The target is PRTRC system protein C from Acidithiobacillus.

Target sequence: MSIQVQQMERIFKFNGVRLPDPNPQLDIDGVRDLYASQYPELASASMRTETVKDRLLVTFEKVIGHKG

Starting nanobody, numbered sequentially along the chain: QVQLQESGGGLVQAGGSLRLSCTASGRTDSTKVVGWFRQAPGKDREFVAAIMWIIGVTDNAGSVKGRFTISRDNAKNTVYLQMNSLKPEDTAVYYCAATDGLFGDEDEEYDYWGQGTQVTVSS

Predicted structure:
Amino acid sequence: MSIQVQQMERIFKFNGVRLPDPNPQLDIDGVRDLYASQYPELASASMRTETVKDRLLVTFEKVIGHKG
Amino acid sequence: QVQLQESGGGLVQAGGSLRLSCTASGRTDSTKVVGWFRQAPGKDREFVAAIMWIIGVTDNAGSVKGRFTISRDNAKNTVYLQMNSLKPEDTAVYYCAATDGLFGDEDEEYDYWGQGTQVTVSS
Repeated sequence: MSIQVQQMERIFKFNGVRLPDPNPQLDIDGVRDLYASQYPELASASMRTETVKDRLLVTFEKVIGHKG
Repeated sequence: QVQLQESGGGLVQAGGSLRLSCTASGRTDSTKVVGWFRQAPGKDREFVAAIMWIIGVTDNAGSVKGRFTISRDNAKNTVYLQMNSLKPEDTAVYYCAATDGLFGDEDEEYDYWGQGTQVTVSS
């Protein structure tokens, strides 16, 4: 099983809006924590990851839980 | 209410460099993103670069990546666009824009706009 994250481009999204990769040396938890200084709602956001072609897509989703 | 004032535009030869400034005033404490857009004659306004004010994270349009650098000076409430290796196709009116929302690369996502500054690159 090969590791695909060595040079893989990363795309971050929140509420449908693309966020730039702030630092390729940060893992995705570190990216969320950095962005939480800009957008505090990201501090508790859930993260979903998937590989699309040769890119890693990381989606931050606000945890709302029980809203109908 | 945020007021944005661009400066630094002008005429420059191809291959040259120019630095634009955008100074924000008024109630700037909620401003989250400052960006630059440009509009050439007969074309739609297009994204150039943006910076997230609090964390300093930047992004550039692919057409200017490696040539243009956006930066900020928090003490002066000023954002800069350093433009290197200028080409005639960079000729446009450059606009500074700001929003208190999420990052965006489309002009509809920005709430406040400067008057624009002309950049002309001669061949």

All structures and effects on binding described here come from computer predictions, not measurements.

Round 1 makes three mutations in the starting nanobody, our initial template: K32Y, I55L and D59Y. K32 hydrogen-bonds with target Q38, I55 lies against target L34, Y35, S37 and Q38, and D59 forms a salt bridge with target R18 while touching P20. The combination seems unfavorable to predicted binding and is dropped. No reliable pose emerges, and the three effects cannot be separated.

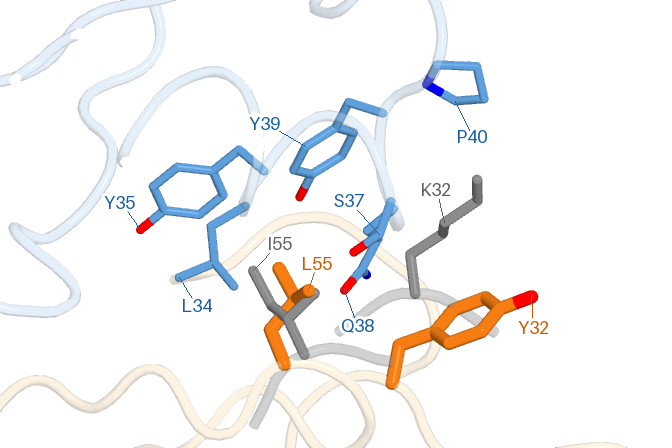
I55L and K32Y near target Y35, Q38 and Y39, with old side chains gray, new ones orange and target residues blue. Here and below, any dashes link polar atoms that lie close in one sampled model; the description keeps to bonds found in a majority of the models.

Round 2 tries I55Q alone, at the isoleucine resting on the target's L34–Q38 helix. Relative to the template, it is predicted to disfavor complex formation, so I55 stays. The pose is uncertain, but a polar amide probably suits the nonpolar surface of target L34 and Y35 poorly.

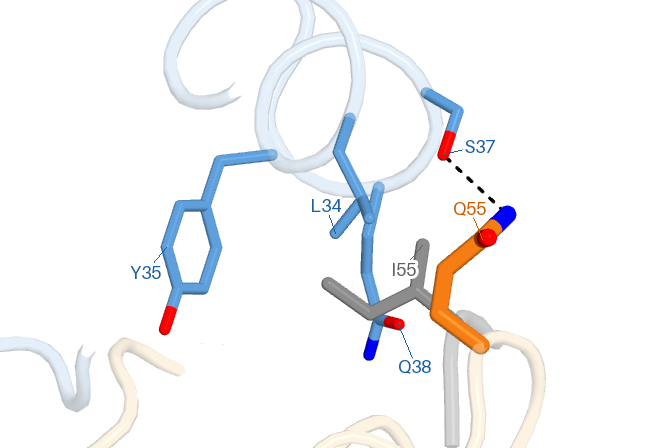
I55Q beside target L34, Y35, S37 and Q38.

Round 3 combines I54L, V57D and D59G in CDR2. I54 touches target Q38 and bonds to it through its backbone, V57 covers target P20 and P22, and D59 pairs with target R18. The modelling suggests poorer binding, and the set is discarded. Without a dependable pose, we can only suspect the charge placed against two prolines, the missing salt bridge, or both.

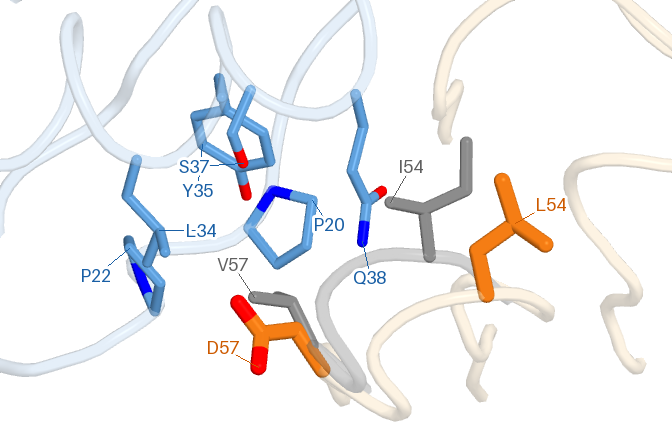
V57D and I54L with target P20, P22 and Q38.

Round 4 tests K32L, replacing the CDR1 lysine that hydrogen-bonds with target Q38. The variant is predicted to perform on par with the template, which is retained. Lysine may be dispensable here, although the leucine's placement is too uncertain to show why.

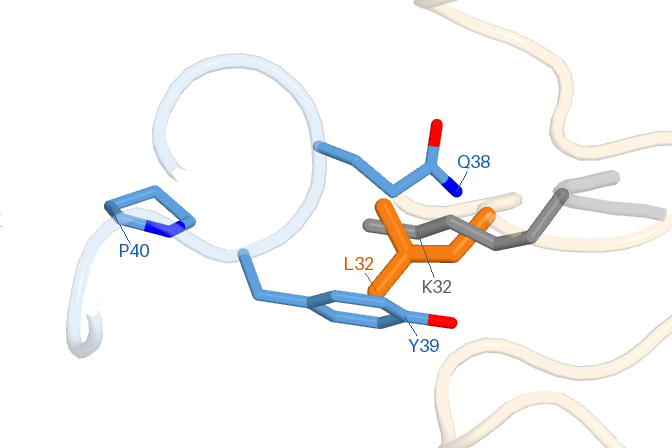
K32L near target Q38, Y39 and P40.

Round 5 makes L102M in CDR3, where leucine sits against target F14, V17 and Y39. Predicted affinity improves, and this becomes the template. Methionine touches the same three residues, so the contacts alone do not explain the gain; its longer, flexible chain may fit this hydrophobic patch more closely.

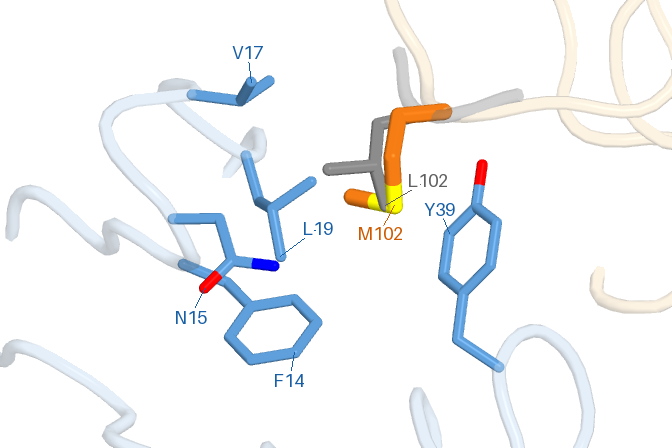
L102M among target F14, V17, L19 and Y39.

Round 6 introduces I55P. In the current template, I55 both leans on the target helix and makes a backbone hydrogen bond to its Q38. The mutation seems strongly unfavorable to predicted binding and is rejected. No trustworthy pose is found, but proline lacks a backbone NH and restricts loop shape, either of which could disrupt this contact.

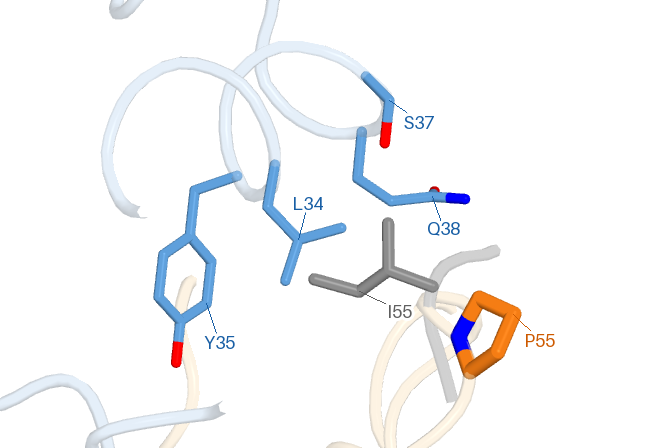
I55P beside target L34, Y35, S37 and Q38.

Round 7 tries M52F, at a CDR2 methionine touching target P20, Y35 and Q38. It appears to leave modelled complex formation essentially unaffected and is not adopted. The ring also reaches target L19 and Y39, and binder D105 gains a salt bridge with target R18. However, binder I55 loses its packing on target Q38 and binder F103 its hydrogen bond to target Y39, so gains and losses may cancel.

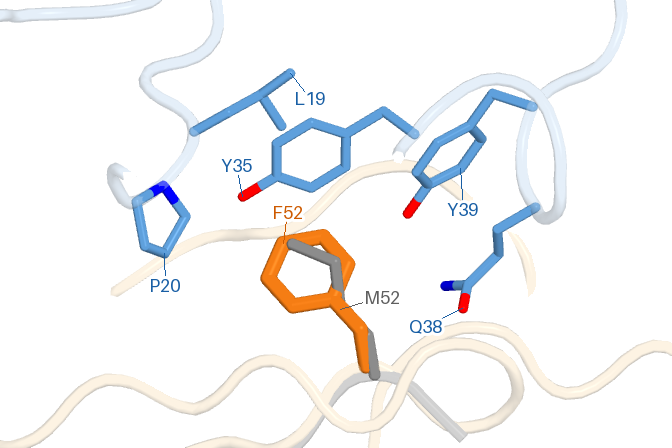
M52F with target L19, P20, Y35, Q38 and Y39.

Round 8 makes D111Q, at a CDR3 position with no persistent target contact. The calculation suggests unchanged binding, and the template stands. Glutamine also stays clear of the target, which probably explains the indifference.

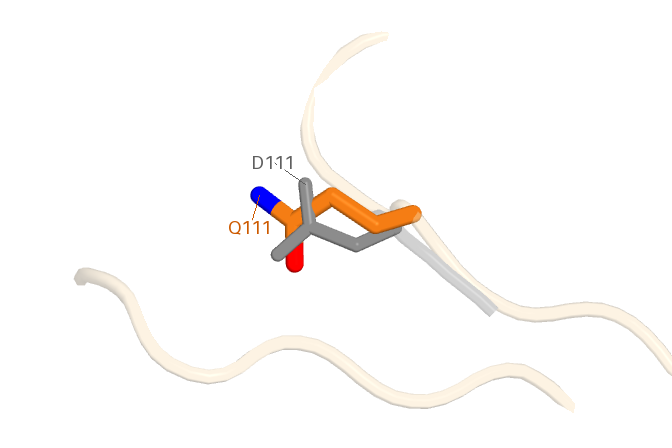
D111Q, with no target residue close enough to draw.

Round 9 combines I54L, M102L and E109D. I54 contacts target Q38, M102 contacts target F14, V17 and Y39, and E109 has no lasting partner on the target. The variant is predicted to perform worse than the template and is set aside. Its pose is unresolved. Undoing the gain of round 5 plausibly contributes, though the other mutations may too.

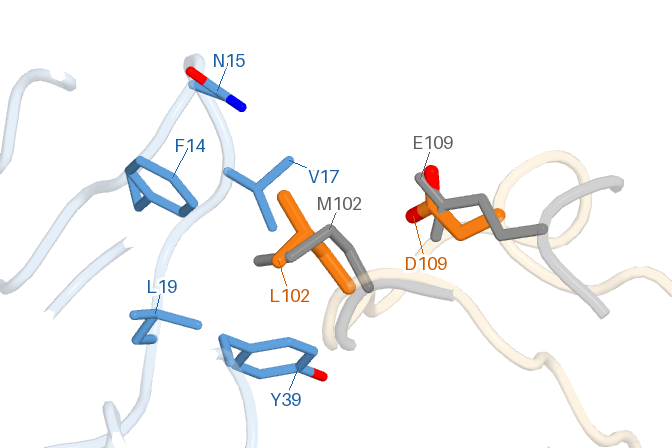
M102L and E109D, shown with target F14, V17 and Y39.

Round 10 joins V34M, M52F and D111Q. Of the three binder residues, only M52 consistently touches the target, at P20, Y35 and Q38. Expected affinity rises, and all three enter the template. F52 again adds target L19 and Y39, while binder M34 and Q111 make no stable contact. Since M52F and D111Q were each neutral alone, V34M may help indirectly or the mutations may cooperate; V34M by itself is untested.

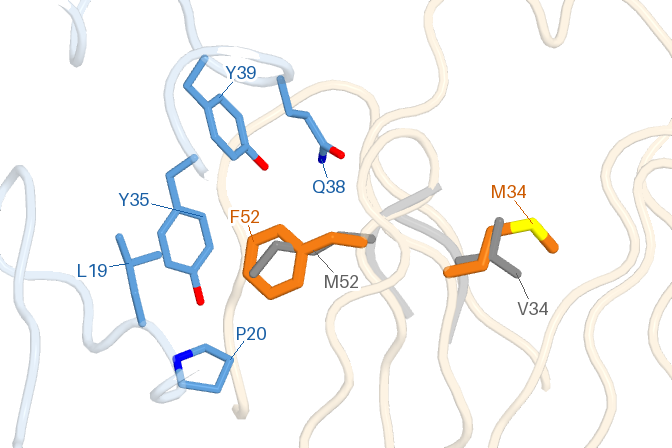
M52F and V34M, shown with target L19, P20, Y35, Q38 and Y39.

Round 11 tests M102F, where methionine now touches only target F14 and Y39. It seems favorable to predicted binding and is carried forward. Phenylalanine reaches target V17 and L19 as well, suggesting that a broad aromatic ring fills this hydrophobic patch better than either aliphatic side chain.

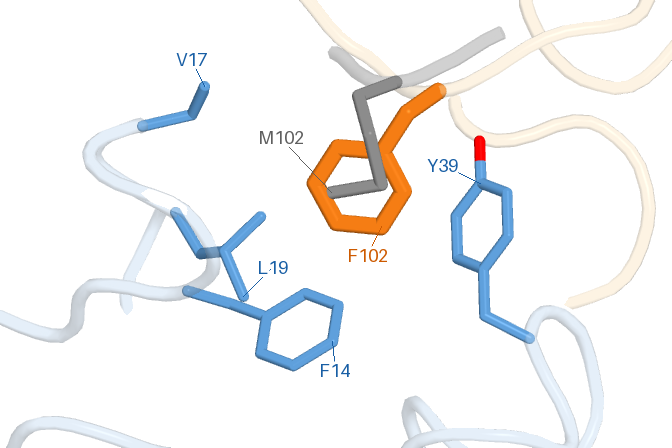
M102F among target F14, V17, L19 and Y39.

Round 12 makes E109S, at a CDR3 glutamate that does not regularly meet the target. Relative to the template, it is predicted to favor complex formation, and it is kept. Serine makes no direct contact either, but binder D105 now pairs with target R18. Removing a nearby negative charge may help the loop settle, though the same bridge appeared in round 7 without a net gain.

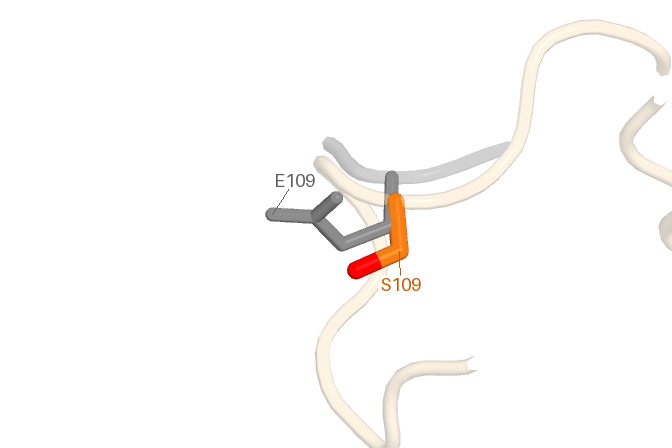
E109S, with no target residue close enough to draw.

Round 13 tries F102L, replacing the ring that contacts target F14, V17, L19 and Y39. The prediction points to poorer binding, so F102 remains. Leucine loses target L19, and small contact gains by binder K32 and F103 apparently do not compensate. This supports the idea that the patch needs a larger side chain.

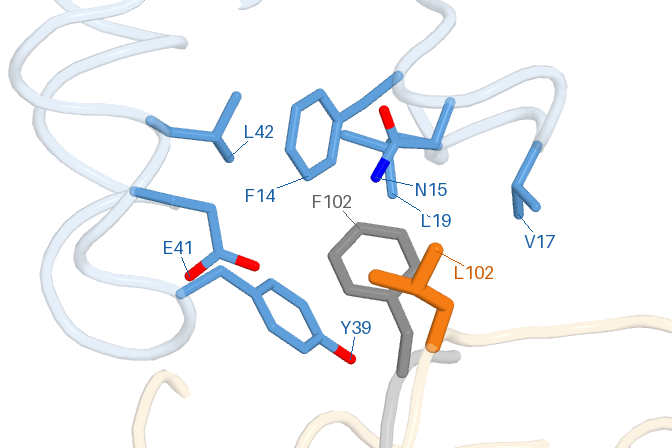
F102L with target F14, V17, L19 and Y39.

Round 14 makes D59K, reversing the charge of the residue that pairs with target R18 and touches P20. The variant performs worse than the template in the predictions and is dropped. Lysine still touches P20, but the salt bridges from binder positions 59 and 105 both disappear. Repulsion between lysine and arginine is a likely contributor.

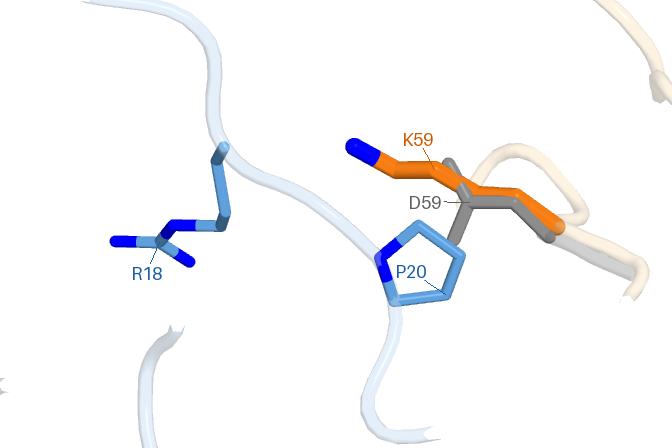
D59K beside target R18 and P20.

Round 15 combines I54L, F102L and S109N. I54 contacts target Q38, F102 covers the hydrophobic patch, and S109 has no consistent contact. Predicted affinity is severely compromised, and the template is unchanged. L54 preserves the Q38 contacts and N109 makes none, while L102 retains only target F14 and Y39. The drop exceeds that of F102L alone, so I54L, S109N or both probably add to it.

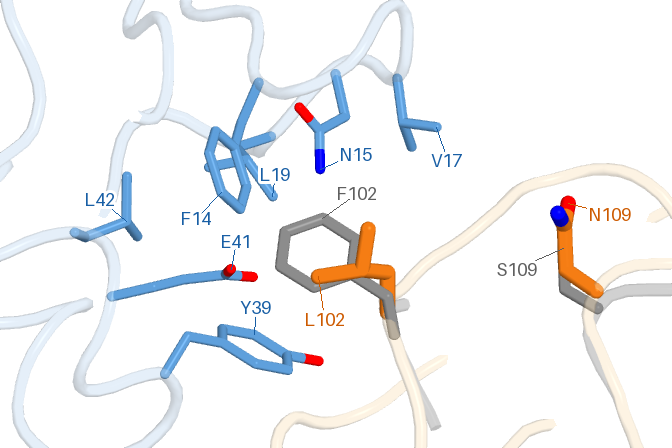
F102L and S109N, shown with target F14, V17, L19 and Y39.

Round 16 tests D59W, again at the aspartate paired with target R18. It seems highly unfavorable to predicted binding and is not kept. Tryptophan lies against target R18 and P20, but both salt bridges are lost. As with lysine, contact apparently cannot replace the negative charge, and the bulky ring may also crowd the site.

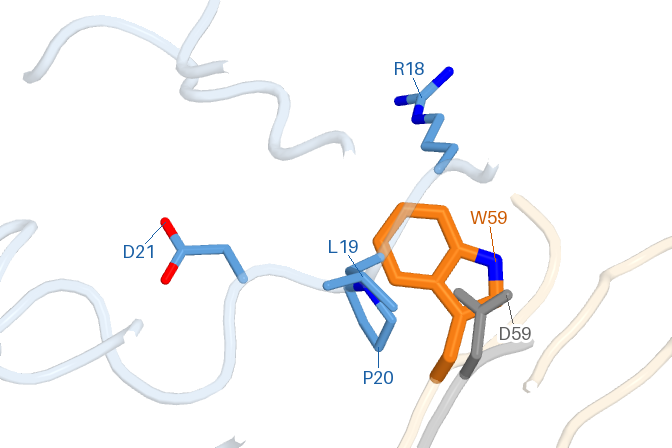
D59W near target R18, L19, P20 and D21.

The best design is the template from round 12, carrying V34M, M52F, L102F, E109S and D111Q. It is predicted to bind far better than the starting nanobody, with moderate confidence in the modelled interface.

Final sequence: QVQLQESGGGLVQAGGSLRLSCTASGRTDSTKVMGWFRQAPGKDREFVAAIFWIIGVTDNAGSVKGRFTISRDNAKNTVYLQMNSLKPEDTAVYYCAATDGFFGDEDESYQYWGQGTQVTVSS

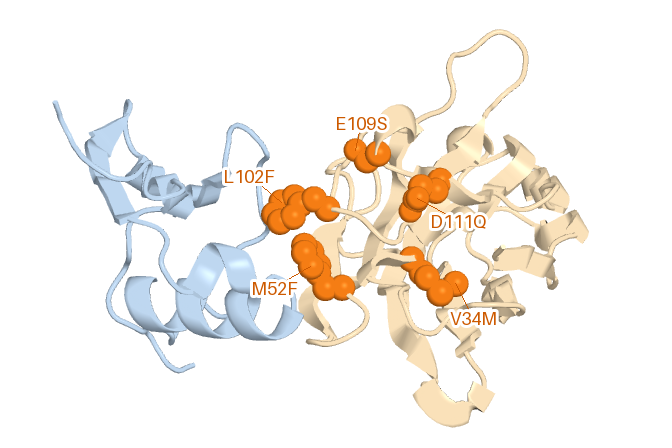
The final complex, with the target pale blue, the binder pale orange and side chains that differ from the start as orange spheres.

For this target, the predictions favor a hydrophobic core flanked by acidic partners for its R18. Binder position 102 does best with phenylalanine, ahead of methionine and leucine, against target F14, V17, L19 and Y39. Binder F52 spans target L19, P20, Y35, Q38 and Y39, although methionine does about as well in a direct comparison. Isoleucine suits binder position 55 against the target helix, and binder V57 and F103 cover target P20. Backbone hydrogen bonds complete the interface, from binder residues 32, 54 and 55 to target Q38 and from 101 and 103 to target Y39.

The predictions also favor aspartate at binder position 59, joined by D105 at target R18, and serine over glutamate at 109. They argue against glutamine or proline at 55, lysine or tryptophan at 59, and a return to leucine at 102. I54L appears only in unfavorable combinations, so its own effect remains unknown.